The target is a DNA-binding protein from an unclassified Sphingomonas.

Target sequence: MVSNASPADLLYGLAAIGDHLGLTARQVENLASKGELPTLKLASTVCARRSTIAKHFAAAERAAMTKREGR

Starting nanobody, numbered sequentially along the chain: QVQLVESGGGLVQAGGSLRLSCAASGRTLGYFPMAWFRQAPGKEREFVAAVSVLGITNYADSVKGRFTISRDNAKNTVFLQMNSLKPEDTAVYYCAALLSFRGGYSESNVAYWGQGTQVTVSS

This is the structural model for those sequences.
């Protein structure tokens, strides 16, 4: 049972991940299969955590900004 | 817990522009799609615009082409640029963190609300 005091961090399934990102389930599946999204599996279901996705894209953005600023 | 604080509202003449800001405290906004809603006197709160964590946007038909939502995750801030304002845009504007970007724009899909900022567009 999940409390509504805070939103659940886990996104269960390709559709939920897509709903979060603004992508289709197919786009999410393609990115996950290429290792471009930090996903995990619970049995046969592809899942992701909001927090892990946020850290992933923040790190990529910081790396790009550091490269531009370090020129 | 996320606390959302809007600013930038005010009185503006029809045809004018305003930019609203929504600053977050607590958790990073990178965890949530973000949206703006508005509530005119005597009406229900309605969806205005949303932006996903990747920057993908969606707009209510009544504001398409006039309003632009954006986010700056490094500053933990969301913006709403409002151009070509009309008197019917007069409302309290609320920043919101959504549970999902495609989960619909009913209030049941909203995790956190801001306190609102008044926008008044005069003729």
């Amino acid at each position: 049972m999940v409390s509504n005091a805070s939103p659940a961090d886990l996104l269960y399934g390709l559709a939920a991940i897509g709903d979060h990102l603004g992508l289709t389930a197919r786009q999410v599946e393609n990115l996950a299969s290429k290792g471009e999204l930090p996903t995990l599996k619970l049995a046969s279901t592809v899942c992701a955590r909001r927090s892990t996705i946020a850290k992933h894209f923040a790190a990529a953005e910081r790396a790009a900004m550091t490269k531009r600023e370090g020129r | 817990q996320v606390q959302l604080v809007e600013s930038g509202g005010g009185l503006v003449q029809a045809g004018g522009s305003l930019r609203l800001s929504c600053a977050a405290s607590g958790r990073t906004l990178g965890y949530f799609p973000m949206a703006w809603f508005r509530q005119a006197p005597g009406k229900e709160r309605e969806f205005v615009a949303a932006v996903s964590v990747l920057g993908i946007t969606n707009y209510a038909d009544s504001v398409k082409g006039r309003f632009t939502i954006s986010r700056d995750n490094a500053k933990n801030t969301v913006f709403l640029q409002m151009n070509s304002l009309k008197p019917e845009d007069t409302a309290v504007y609320y920043c919101a963190a959504l549970l999902s970007f495609r989960g619909g724009y009913s209030e049941s899909n909203v995790a956190y609300w801001g306190q609102g900022t008044q926008v008044t567009v005069s003729s």

All structures here, and all verdicts on whether a mutation helps, harms or preserves binding, are computed rather than measured.

L99I leaves predicted binding about level with the starting design, which remains the reference. In the binder's CDR3, isoleucine lies against target P7 as leucine does and keeps the backbone hydrogen bond to target R50. Binder A111 also reaches P7, without evident benefit.

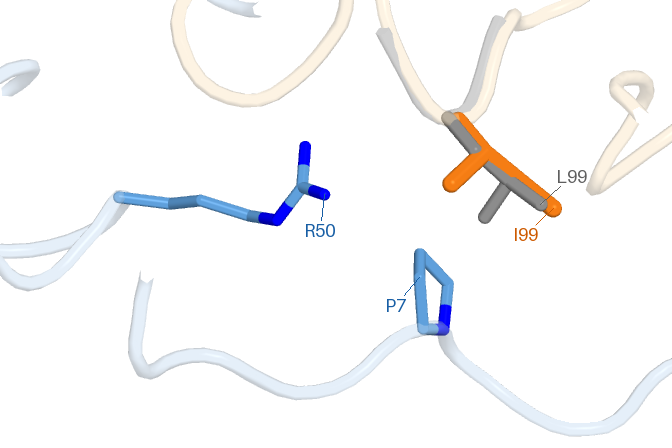
L99I beside target P7 and R50, with the old side chain gray, the new one orange and target residues blue. The close-ups each come from a single predicted structure, whose polar contacts are dashed; the text follows the consensus of the predictions, so the two can differ.

F101S is expected to be a much weaker binder. In CDR3, F101 rests on target G22 and forms a backbone-to-backbone hydrogen bond with target D19, whereas the serine variant cannot be placed reliably. Serine could make the same bond, so the missing ring probably matters, perhaps by covering the surface that glycine leaves open.

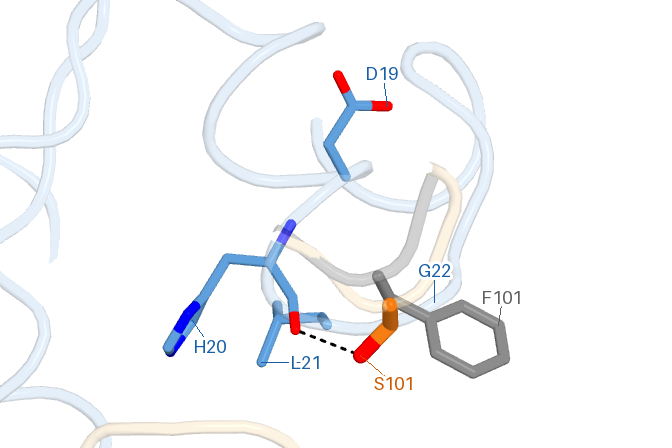
F101S near target D19, H20, L21 and G22.

G30S+Y31Q+S100R+Y112W outperforms the reference in silico and replaces it. In CDR1, Y31 contacts target S51 and A54, while Q31 contacts R50 and S51, and neighboring binder F32 now meets R50 too. The other positions keep their partners: 30 grazes target A54, 100 sits against D19, and 112 against P7. Arginine may suit the acidic D19, but this variant cannot apportion the credit.

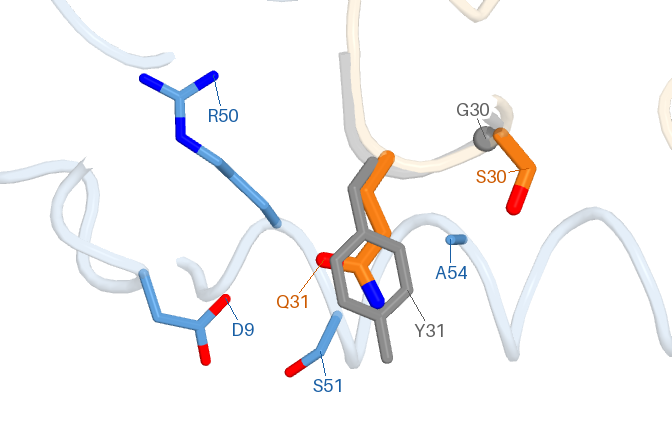
Y31Q and G30S with target D9, R50, S51 and A54.

R100G+R102G is a poorer predicted binder. Both CDR3 arginines lie against target D19, and R102 extends over G22, L23 and T24. G100 only brushes the target, while G102 retains just a backbone hydrogen bond to D19. The binder shifts, gaining contacts at target H20 and L21 but losing others, including F101's bond to D19. Lost positive charge and a looser loop could both contribute.

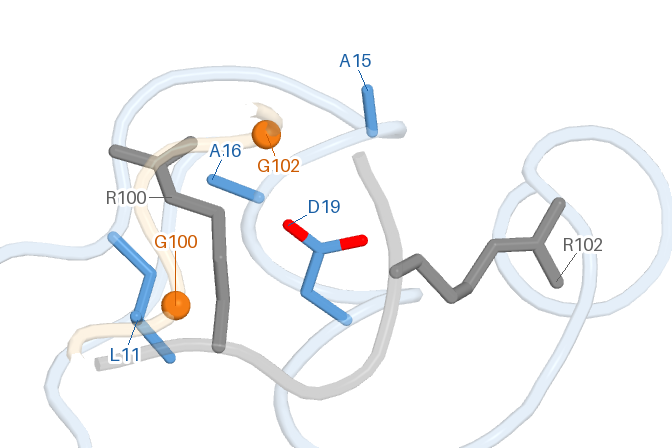
R100G and R102G near target L11, A15, A16 and D19, with the old binder superposed on the new pose.

Q31Y, which restores the original tyrosine, underperforms in silico. The residue trades target R50 for A54 while keeping S51, and binder R102 loses touch with target L23. This single reversal shows that glutamine contributes to the reference's predicted advantage, possibly because a slim, flexible polar chain fits beside R50 better than a ring.

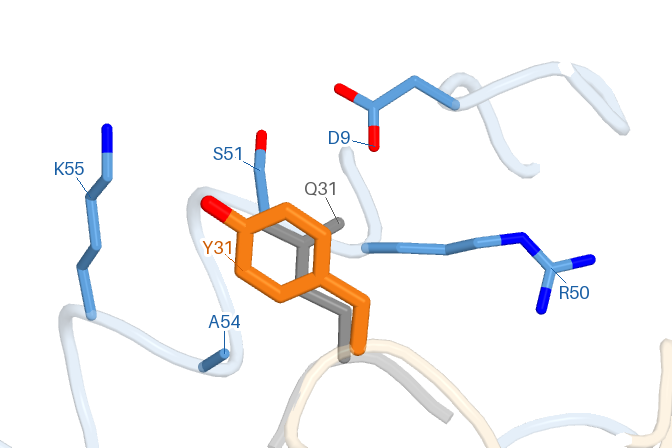
Q31Y among target D9, R50, S51, A54 and K55.

F32K+L99P is expected to bind far more weakly. Binder F32 and L99 both contact target P7 and R50, and with them replaced no dependable complex emerges. Lysine would bring a positive charge close to R50, while proline restricts the backbone and lacks an amide hydrogen, which could disturb the bond to R50. Either might be responsible.

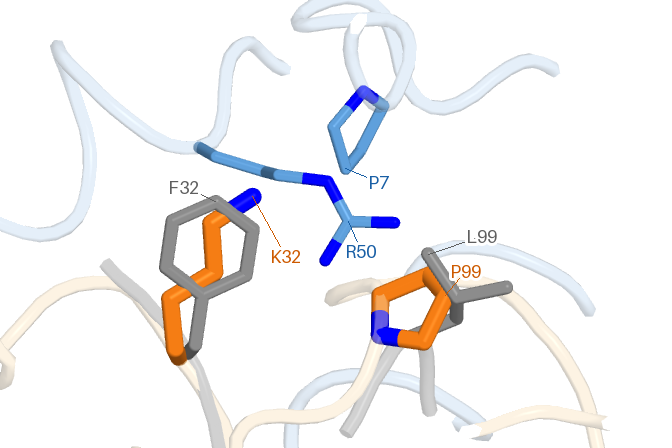
F32K and L99P by target P7 and R50, with the variant overlaid on the reference pose.

R27S+S52Y+L54M+R102Q falls far behind the reference in silico. Binder R27 only skims target S6 and P7, but in CDR2, S52 hydrogen-bonds to the backbone of target L21 and L54 nestles against L21, L23 and F57. The variant's placement is uncertain. Tyrosine may crowd the space at 52, and glutamine removes a charge beside D19, though neither effect is isolated.

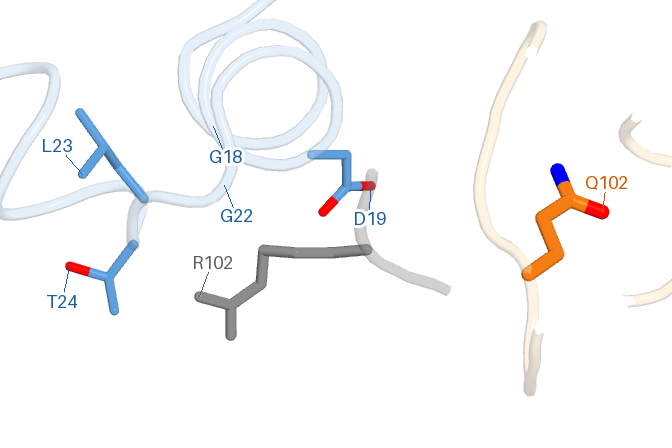
R102Q near target G18, D19, G22, L23 and T24, with the variant overlaid on the reference pose.

R27Y+F32Y+L54K+F101K is a much poorer predicted binder, with no trustworthy binding geometry. Lysines replace the leucine on the target's hydrophobic L21, L23 and F57 patch and the ring over G22. Burying charge at these sites is a plausible cost, although the tyrosines introduced near target P7 cannot be cleared of blame.

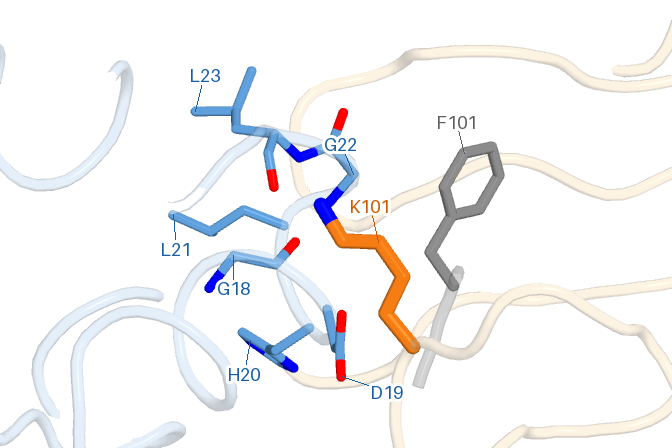
F101K beside target residues G18 through L23, with the variant overlaid on the reference pose.

With S30P+Q31F+F32V+L54S, predicted binding drops sharply and the model settles on no clear arrangement. The CDR1 stretch facing target P7, R50, S51 and A54 is rewritten, while serine at 54 is probably too small and polar to cover the hydrophobic patch. The individual effects cannot be separated here.

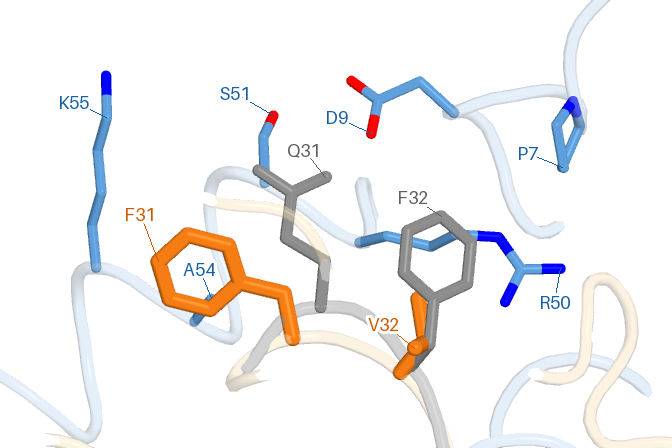
Q31F and F32V near target P7, R50, S51 and A54, with the variant overlaid on the reference pose.

Q31F alone underperforms by a wide margin in silico. Glutamine lies against target R50 and S51, but the phenylalanine variant has no reliable placement. Both aromatics at 31 thus trail glutamine. Tyrosine may fare less badly because its hydroxyl offers some polarity to these polar surroundings.

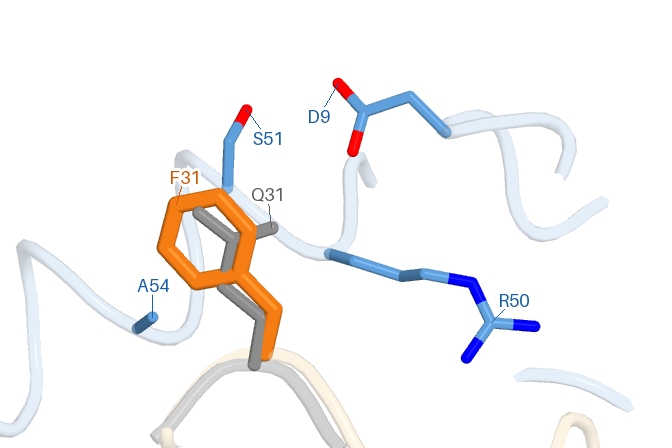
Q31F with target D9, R50, S51 and A54.

S30T+F101V is expected to be a far weaker binder, and how it would sit on the target is unresolved. Binder S30 has only a glancing contact with target A54, which makes the loss of F101's ring over G22 the likelier cause. That reading agrees with F101S and suggests that a small hydrophobic side chain is not enough.

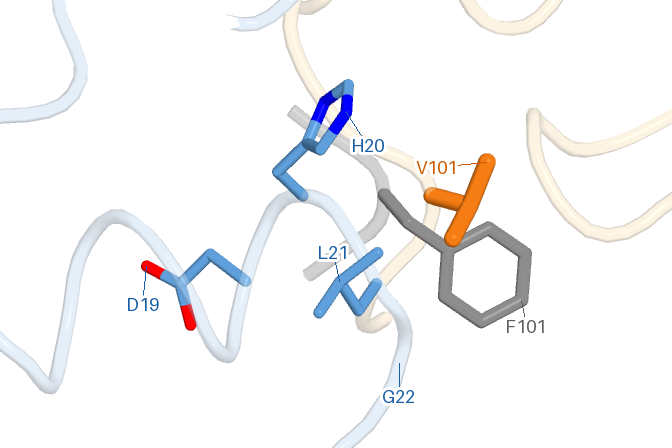
F101V near target D19, H20, L21 and G22.

P33H+S52Q+I56Q+R102K also does much worse in silico, yielding no credible complex. It enlarges binder P33, at the edge of target H20, and S52, which bonds to the L21 backbone. It also makes the I56 contact with target G22 polar. Lysine preserves the charge at 102, but among these other mutations its adequacy cannot be judged.

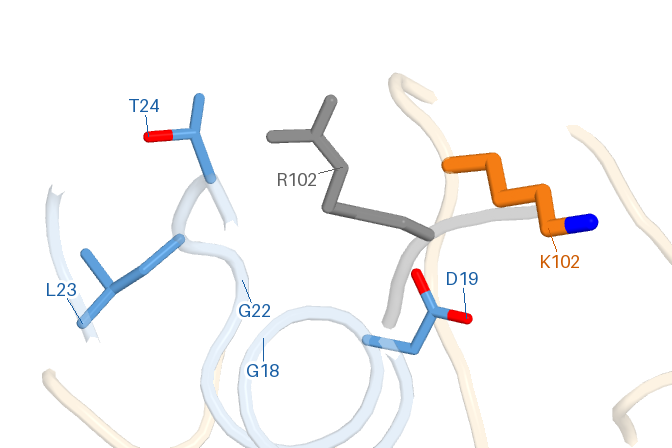
R102K with target G18, D19, G22, L23 and T24.

L99I, now made in the reference carrying G30S+Y31Q+S100R+Y112W, is a better predicted binder and is carried forward. I99 keeps the backbone bond to target R50 but gives up its contact with P7. Meanwhile, binder A111 meets P7, W112 reaches target S6, and R102 forms a salt bridge with D19. The branched side chain may subtly reposition CDR3. Since the same mutation was neutral earlier, its value appears to depend on the surrounding sequence.

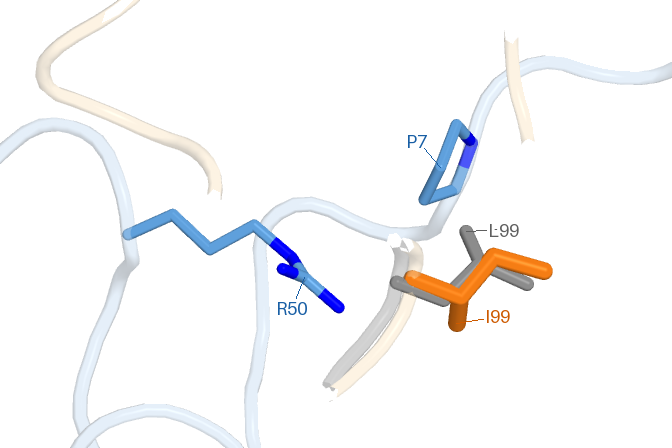
L99I beside target P7 and R50.

T28P+L29I is expected to be a stronger binder and becomes the reference. Neither CDR1 position touches the target consistently, before or after, so contacts do not explain the gain. Proline and isoleucine both limit backbone freedom and might steady the loop that presents Q31 and F32.

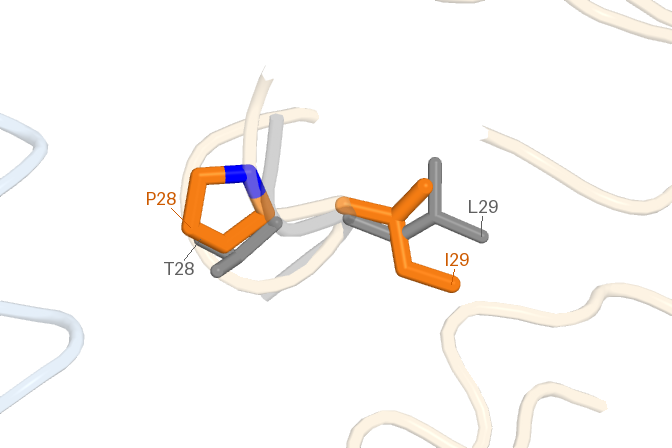
T28P and L29I, with no target residue close enough to be drawn.

F32Y+V53I+L98M+R102L is a far poorer predicted binder. Position 32 still contacts target P7 and R50, 53 still contacts H20 and L21, and 98 remains marginal to R50. L102 keeps the backbone bond to D19 and its contacts with D19 and G22, but loses arginine's salt bridge and its reach to L23 and T24. That makes R102L the leading suspect, though it is not tested alone.

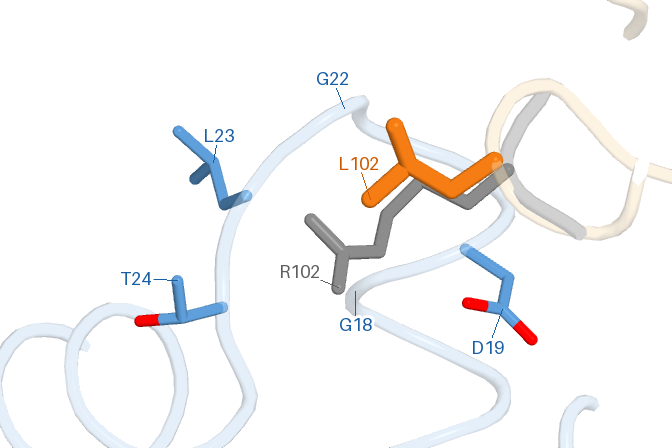
R102L against target G18, D19, G22, L23 and T24.

S52T underperforms heavily in silico. Threonine keeps serine's hydrogen bond to the target L21 backbone and adds a contact with that residue. However, binder V53 loses L21 and R102 loses target T24. The extra methyl group may nudge its neighbors away, implying a tight site, consistent with the poor showing of the variants carrying tyrosine or glutamine here.

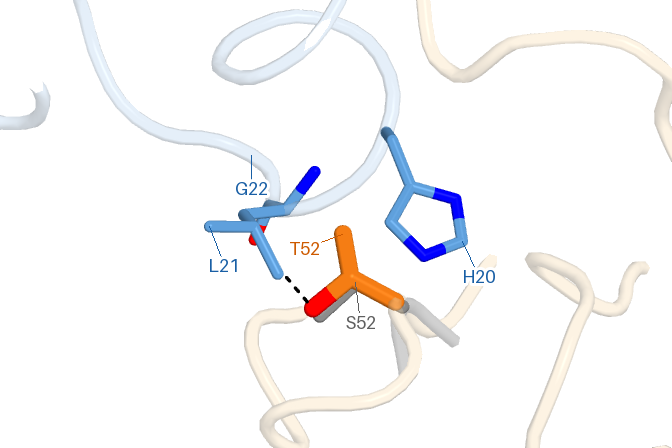
S52T beside target H20, L21 and G22.

S30W+L54G+R100K+R102S is expected to bind much more weakly, and its position on the target is undetermined. It strips away the leucine on target L21, L23 and F57 along with the arginine that pairs with D19. Those losses seem sufficient, but the bulky tryptophan near target A54 and the lysine at 100 may also play a part.

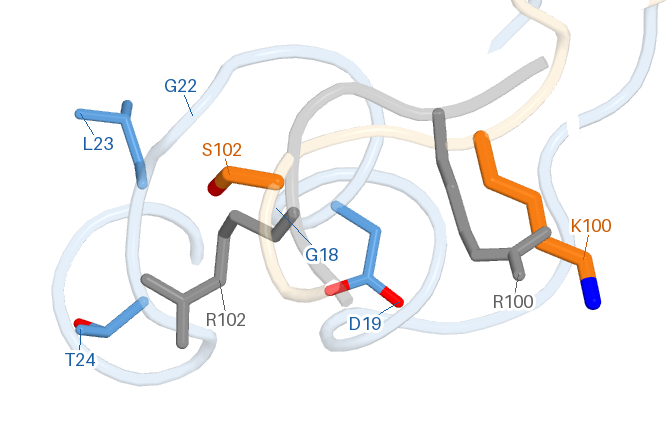
R100K and R102S near target G18, D19, G22, L23 and T24, with the variant overlaid on the reference pose.

The best design overall carries T28P+L29I+G30S+Y31Q+L99I+S100R+Y112W. It is a far better predicted binder than the starting nanobody, although its modelled interface is only moderately certain.

Final sequence: QVQLVESGGGLVQAGGSLRLSCAASGRPISQFPMAWFRQAPGKEREFVAAVSVLGITNYADSVKGRFTISRDNAKNTVFLQMNSLKPEDTAVYYCAALIRFRGGYSESNVAWWGQGTQVTVSS

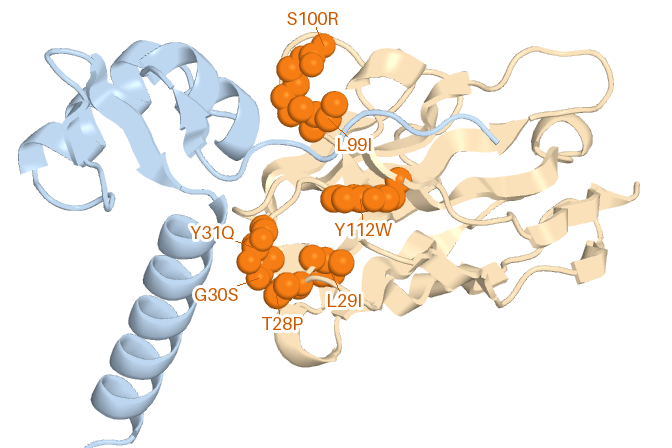
The final complex, with the target pale blue, the binder pale orange and side chains that differ from the start shown as orange spheres.

The predictions favor a binder that grips the target from D19 through T24. Binder F101 and R102 both hydrogen-bond to the D19 backbone, with an aromatic ring at 101 covering G22 and a long cationic side chain at 102 pairing with D19, supported by R100. In CDR2, they favor a small serine at 52 for the L21 backbone and nonpolar V53, L54 and I56 over H20, L21, G22, L23 and F57. Support for those nonpolar residues and the arginines comes only from contacts and combined mutations.

At target R50 and S51, the predictions prefer polar glutamine at binder position 31. F32, I99, A111 and W112 surround target P7 in the final model, with I99 also bonding to R50, while binder E107 and V110 make backbone hydrogen bonds with target N4. P28 and I29 help as a pair without touching the target.

The clearest things to avoid, by these predictions, are aromatics at 31, even slight extra bulk at 52, and a small side chain at 101. Charged or tiny residues at 54 and loss of the positive charge at 102 also look unfavorable, on less direct evidence.